The starting design is a 122-residue nanobody directed against an acyl carrier protein from Eubacteriaceae.

Target sequence: MDTFEKIKGIILDHLDVKEEDITLNADLMEDIGADSLDIAEIIMAIEEEFNIELNEEDIEKMKTIKDLVEYLEK

Starting nanobody: QVQLQESGGGLVQAGGSLRLSCAASGNSFRIVDMGWYRQAPGKEREFVASIAIMSVTDYADSVKGRFTISRDNAKNTVYLQMNSLKPEDTAVYYCAVFVLDRRRRGTPSTYWGQGTQVTVSS

Predicted starting complex, target first:
Amino acid sequence: MDTFEKIKGIILDHLDVKEEDITLNADLMEDIGADSLDIAEIIMAIEEEFNIELNEEDIEKMKTIKDLVEYLEK
Amino acid sequence: QVQLQESGGGLVQAGGSLRLSCAASGNSFRIVDMGWYRQAPGKEREFVASIAIMSVTDYADSVKGRFTISRDNAKNTVYLQMNSLKPEDTAVYYCAVFVLDRRRRGTPSTYWGQGTQVTVSS
Repeated sequence: MDTFEKIKGIILDHLDVKEEDITLNADLMEDIGADSLDIAEIIMAIEEEFNIELNEEDIEKMKTIKDLVEYLEK
Repeated sequence: QVQLQESGGGLVQAGGSLRLSCAASGNSFRIVDMGWYRQAPGKEREFVASIAIMSVTDYADSVKGRFTISRDNAKNTVYLQMNSLKPEDTAVYYCAVFVLDRRRRGTPSTYWGQGTQVTVSS
């Protein structure tokens, strides 16, 4: 399963949003409507799924789903 | 378990400035929100300012334009720059940290500092 599909699945598990609204260019807060708590929960789920630990400096740079995908694939 | 270390309070004349800091330490937590509350004698504790994940900030109306909250993510430290201080800003300022336990997803907790006195003389 590709990185985007994994992230989309996590978002759908945590937010009541339409699958069609989850796109690479979507902003997690402005477009998808995640608040700070939602983002923290999603980040923790991503850390578990990918077996990594994201630091706060990296998280601050991640505005869109594309930013997450690019970070996770490098 | 989160531990908080506050500093920067003191006595200052009206119109002066102070900078508060609060360092959060511990393990197995994800910080959602860090901020400052204050309590003057005989009054309820009130919100001052917060900075959340993604650097989203919020301020009480009474401090907008005078106070600036910032964060050093490498140190898990929040700062409150307080400018143009007024006697009505006199209070004990409490650092507060809203966290999620990394091992218990979705279980939030709030931790409070011991408080630091800010006194603004007229």

Numbering runs sequentially along each chain, without an antibody numbering scheme. Every structure and effect here is a model's prediction, untested by experiment.

The nanobody sits on a largely helical surface where hydrophobic side chains lie among glutamates. In CDR1, R30 rests against target M44 and forms salt bridges with target E47 and E56. In CDR2, I53 and M54 share target I39 and I59, while S55 hydrogen-bonds to target E60. In CDR3, L100 covers target L37, A40, E41 and M44, and R102 pairs with target E47 and E53.

## Glycine at 30

Does R30G tend to improve or spoil binding? It is predicted to spoil it badly.

Arginine supplies a nonpolar stem against target M44, two salt bridges and a hydrogen bond to the backbone of target L54. Glycine has no side chain, and the variant cannot be placed reliably on the target. Lost bulk, lost polar bonds or a floppier loop could each contribute.

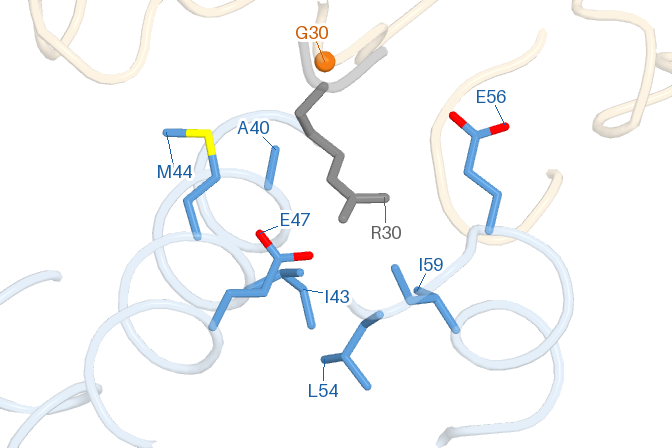
R30G near target M44, E47 and E56, with the old side chain gray, the new residue orange and target residues blue. Here and below, any dashes link polar atoms that lie close in one sampled model; the text follows the consensus of the predictions, so the two can differ.

## Tyrosine at 54

Is M54Y a weaker or stronger partner for the target? Stronger, the model suggests.

Tyrosine keeps methionine's contacts with target M29, I39 and K63 and its backbone hydrogen bond to target E60. It gives up target I59 but lies against E60 and M62, hydrogen-bonding to the backbone of the latter. A flat ring with a polar tip seems to suit this partly hydrophobic site. This design becomes the parent sequence, the best so far and the base for further mutations.

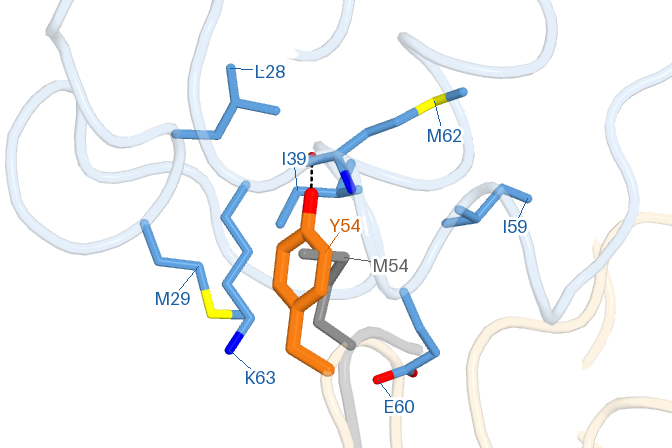
M54Y among target M29, I39, E60, M62 and K63.

## Changes in CDR1 and CDR3

Is R30I/V99I/R105P an improvement over the parent sequence? Yes, a predicted improvement.

Isoleucine at 30 gives up arginine's polar bonds, keeps target A40, M44 and I59, and adds I43. Its neighbor I31 gains contact and a backbone hydrogen bond with target E56. The salt bridges at 30 are thus dispensable here, and filling the hydrophobic patch may matter more. I99 makes no lasting contact and P105 only grazes the target, but credit cannot be divided among the mutations. All three carry forward.

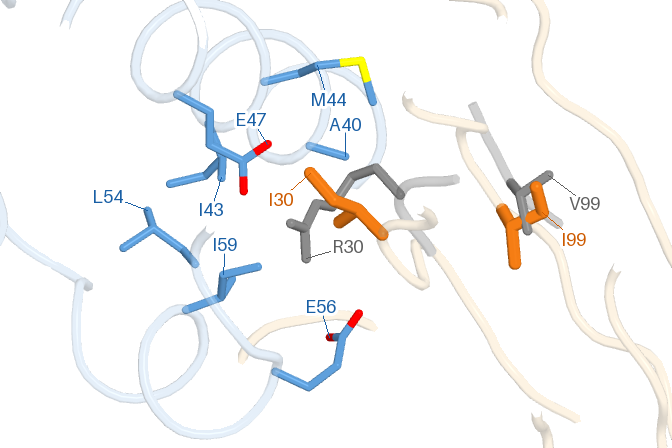
R30I and V99I, with target A40, I43, M44 and I59.

## Proline at 30, leucine at 54

How does I30P/Y54L change affinity? It probably lowers it sharply, by the model's estimate.

No dependable bound arrangement emerges. Proline constrains the backbone and offers less reach into the patch around target I43, while leucine lacks the ring and hydroxyl that tyrosine brings toward target M62. Either or both could be responsible.

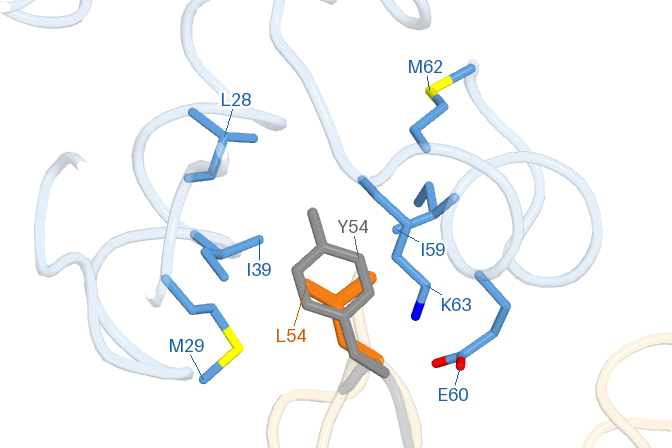
Y54L beside target M29, I39 and M62.

## Tryptophan at 54

Is Y54W predicted to bind less well than the parent sequence? Yes, weaker binding is predicted.

Tryptophan retains tyrosine's neighbors and even reaches target L28, but the hydrogen bond to the target's backbone moves from M62 to I59. The larger ring may fit less comfortably, though the contacts alone do not settle this.

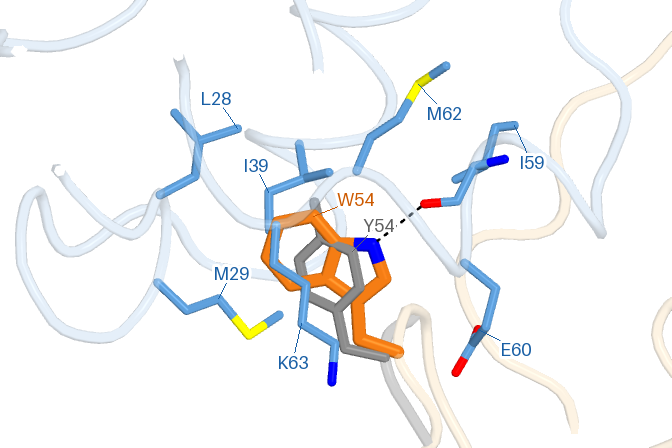
Y54W with target L28, M29, I39, I59 and M62.

## Lysine at 54

Does Y54K tend to help or harm binding? It is predicted to harm it.

Lysine hydrogen-bonds to the backbone of target I59, E60 and M62, yet of tyrosine's packing partners only M29 remains. The binder's I30 also loses target I59. Extra hydrogen bonds apparently cannot replace the ring's broad surface.

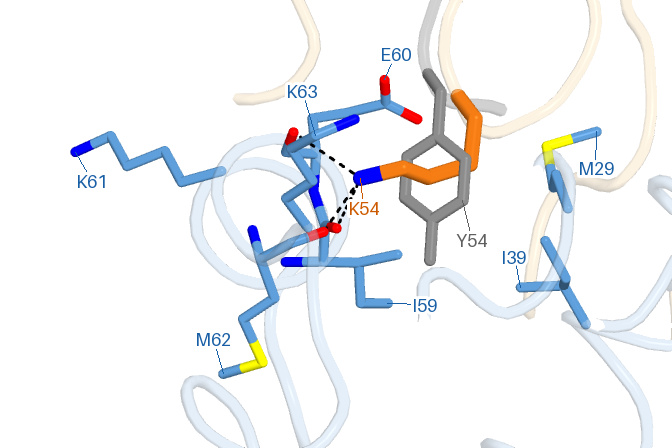
Y54K near target M29, I59, E60 and M62.

## Glycine at 31, isoleucine at 55

Is I31G/S55I a weaker or stronger partner? Much weaker, it appears from the model.

Glycine keeps the backbone hydrogen bond to target E56 but no longer nestles against it. Isoleucine replaces serine's hydrogen bonds to target E60 with simple contact, and the binder's Y54 loses its backbone bond to that glutamate too. A looser CDR1 and a crowded CDR2 are both plausible causes.

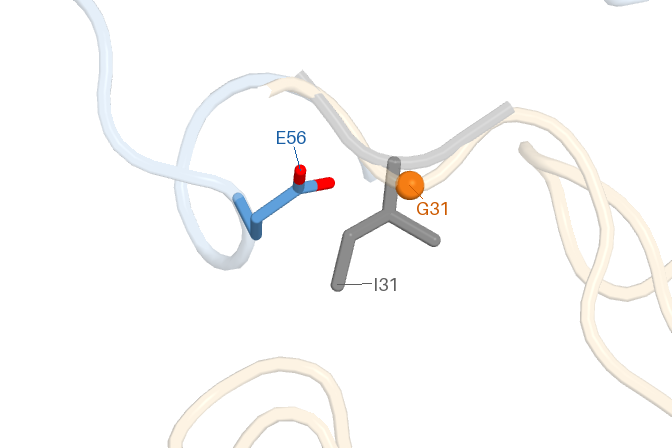
I31G next to target E56.

## Alanine at 55

Does S55A improve on the parent sequence? No, it is predicted to be on par, and the parent stays.

Alanine loses both hydrogen bonds to target E60 and merely brushes it, so those bonds seem to contribute little. This suggests that the previous design suffers instead from isoleucine's bulk, the glycine at 31, or both.

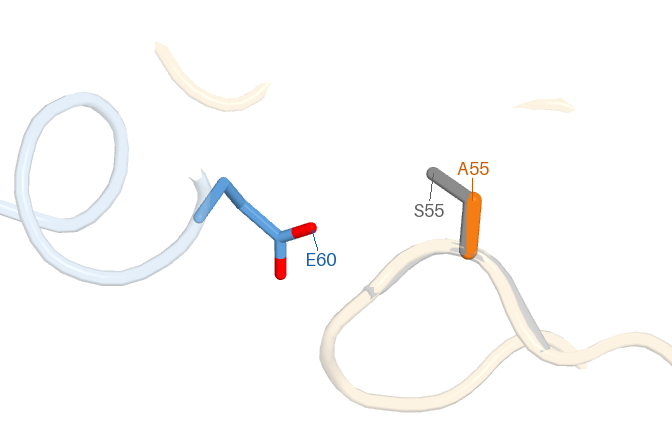
S55A next to target E60.

## Aspartate at 54

What does Y54D do to affinity? It is expected to lower it greatly.

Aspartate touches only target M29 and loses tyrosine's hydrogen bonds, while the binder's I30 and I53 lose target I59 and A40 respectively. It is probably too short to fill the site, and its negative charge is unwelcome near target E60.

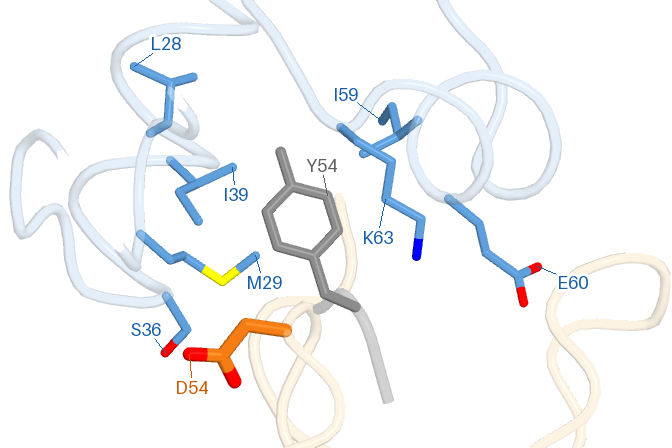
Y54D with target M29, I39 and E60.

## A mutation in each loop

Is S28T/Y54R/L100I expected to bind less well than the parent sequence? Yes, far weaker binding is expected.

Arginine finds a salt bridge with target D27 but abandons I39 and the bond to M62. Isoleucine at 100 loses target L37, and threonine at 28 loses serine's faint contact with target E53. The mutations are not separable, though the pattern echoes Y54K, with a polar gain and lost packing.

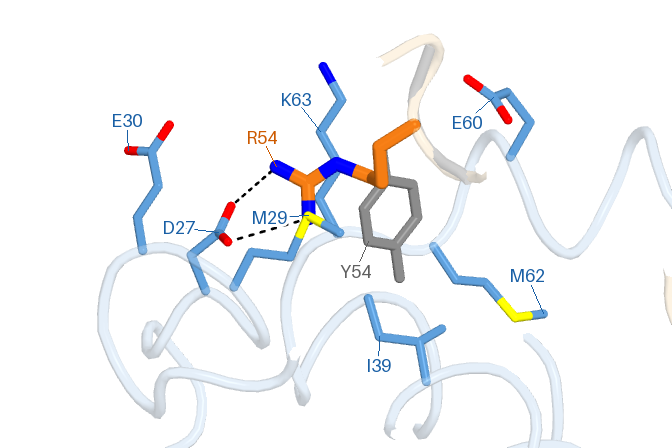
Y54R near target D27, M29, I39 and K63.

## Tyrosine at 29, asparagine at 100

Does F29Y/L100N tend to improve or spoil binding? The prediction is that it spoils it severely.

Position 29 just skims target E56 with either ring. Leucine at 100 spans target L37, A40, E41 and M44, whereas polar asparagine keeps only M44. That makes L100N the likelier cause, although it is not tested alone.

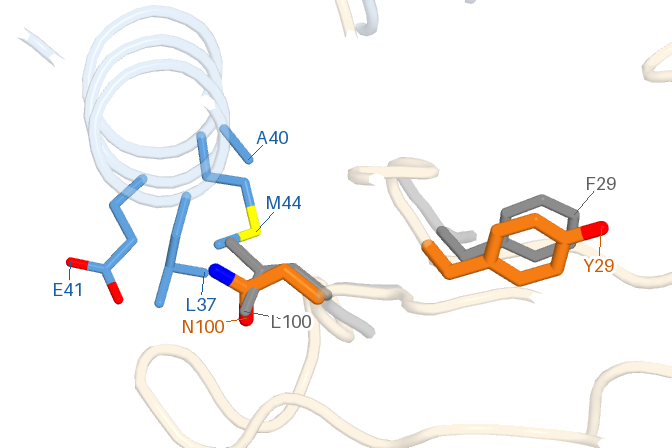
L100N and F29Y, with target L37, A40, E41 and M44.

## Serine at 101, proline at 104

Is D101S/R104P a weaker or stronger partner? Stronger, according to the model.

The contacts explain little. Position 101 only grazes target M44 and 104 has no stable contact, before or after, although the binder's S28 gains a hydrogen bond to target E53. Removing an aspartate near an acidic surface may help, as may stiffening the loop with proline. Both mutations join the parent sequence.

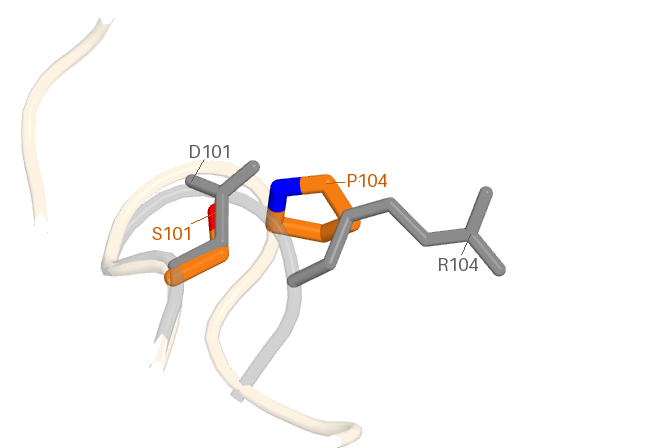
D101S and R104P, with no target residue close enough to be drawn.

## Leucine and prolines in CDR2

Is I53L/S55P/V56P an advance on the parent sequence? No, it is a large predicted step backward.

Leucine at 53 trades target I39 and A40 for I59. Proline at 55 loses the bonds to target E60, and proline at 56 leaves target M29. The binder's Y54 also loses its backbone bond to target E60, and framework R71 its salt bridge with target E56. Consecutive prolines may distort the loop, but the leucine could share the blame.

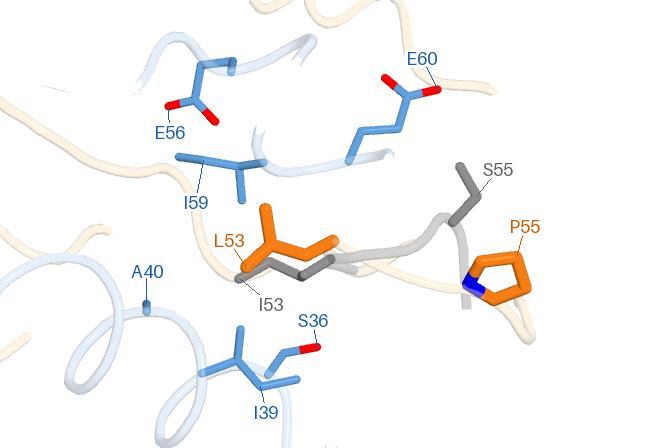
I53L and S55P near target I39, A40, I59 and E60.

## Threonines at 108 and 109

How does P108T/S109T change affinity? It probably leaves the predicted affinity about unchanged, and the mutations are not kept.

Neither original residue holds steady contact, and afterward T108 only brushes target L37. This end of CDR3 seems peripheral to the interface.

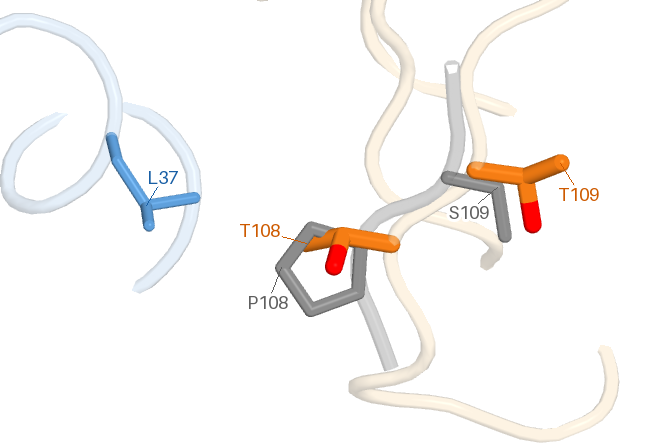
P108T and S109T beside target L37.

## Tyrosine at 98

Is weaker binding predicted for F98Y? No, comparable binding is predicted, and the parent sequence stands.

Phenylalanine leans on target L37, while tyrosine makes only glancing contact. The added hydroxyl finds no steady partner on the target, and the looser contact appears to cost little.

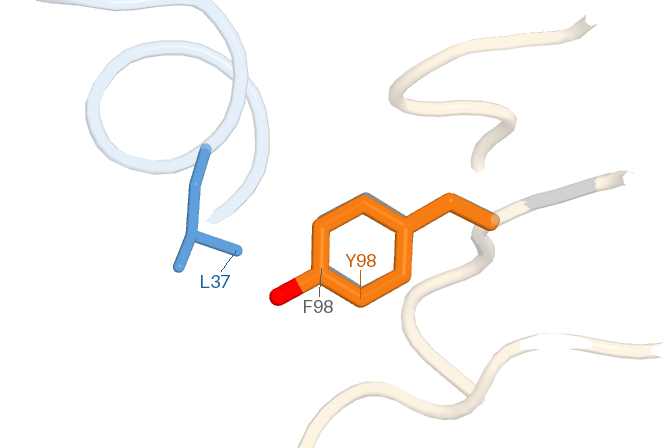
F98Y beside target L37.

## Proline at 31

Does I31P tend to help or harm binding? It is predicted to harm it greatly.

Proline still touches target E56, but it has no backbone NH to donate, and the hydrogen bond disappears. The binder's I30 also loses target I59, suggesting that the loop shifts. Since glycine keeps that bond in a design that also fares poorly, the bond alone may not suffice.

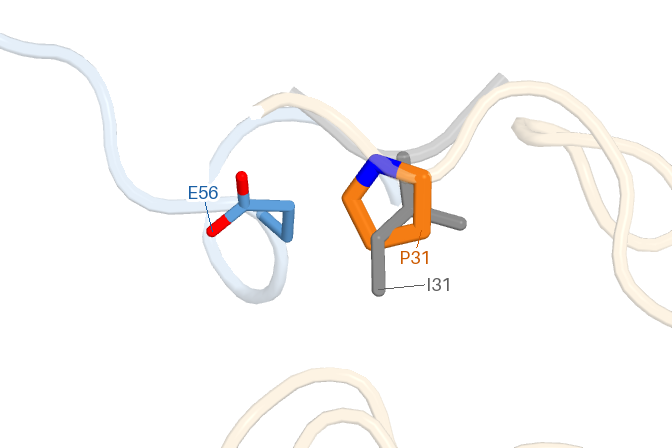
I31P next to target E56.

## Tyrosine at 32, lysine at 100

Is V32Y/L100K a weaker or stronger partner? Far weaker, the model indicates.

In the parent sequence, V32 sits against target S36 and L37, and L100 against target A40, E41 and M44. The variant has no trustworthy placement. Tyrosine may crowd the helix, and lysine may put a charge on a mostly nonpolar patch, but their effects cannot be separated.

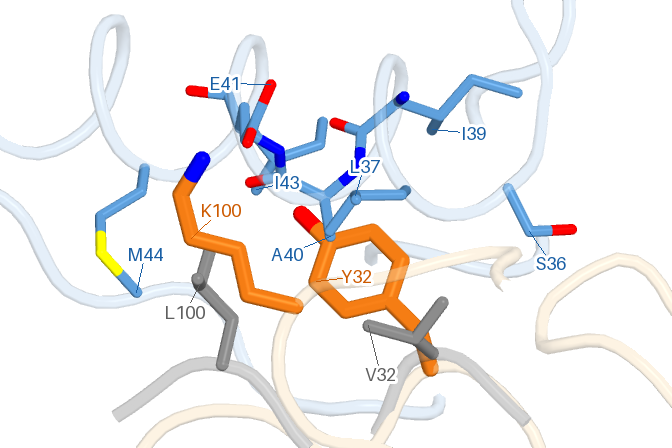
L100K and V32Y laid onto the earlier design's pose, near target S36, L37, A40 and M44.

## What the target wants

The best design carries R30I/M54Y/V99I/D101S/R104P/R105P. It is predicted to bind far better than the start, with a confidently modelled interface.

Final nanobody: QVQLQESGGGLVQAGGSLRLSCAASGNSFIIVDMGWYRQAPGKEREFVASIAIYSVTDYADSVKGRFTISRDNAKNTVYLQMNSLKPEDTAVYYCAVFILSRRPPGTPSTYWGQGTQVTVSS

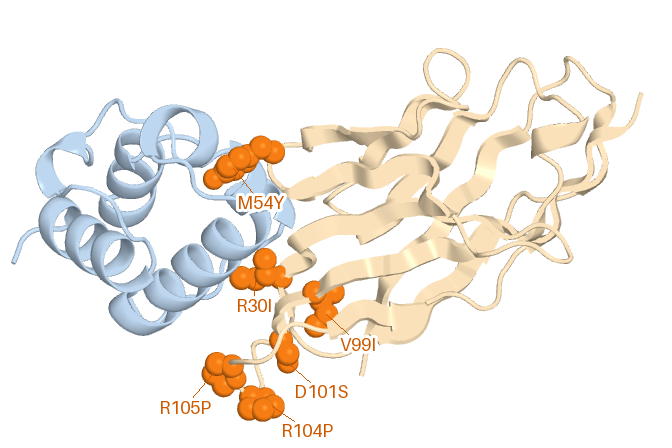
The whole final complex, with the target pale blue, the binder pale orange and side chains that differ from the start as orange spheres.

The predictions favor hydrophobic coverage of the target's surface from L37 to M44. The binder provides it with isoleucine at 30, valine at 32, isoleucine at 53 and leucine at 100, although the evidence for these choices comes mostly from combined mutations. The clearest preference is tyrosine at binder position 54, whose ring meets target M29 and I39 and whose hydroxyl probably anchors to the backbone of M62.

Around this core, the favored design keeps a backbone hydrogen bond from I31 to target E56, with R71 and R102 pairing with the target's glutamates. Binder positions 55, 98, 108 and 109 tolerate the modest changes tried. The predictions argue against glycine at 30, proline at 31, and tryptophan or charged residues at 54. More tentatively, they disfavor polar residues at 100, bulk at 32 or 55, and prolines at 30 or within CDR2.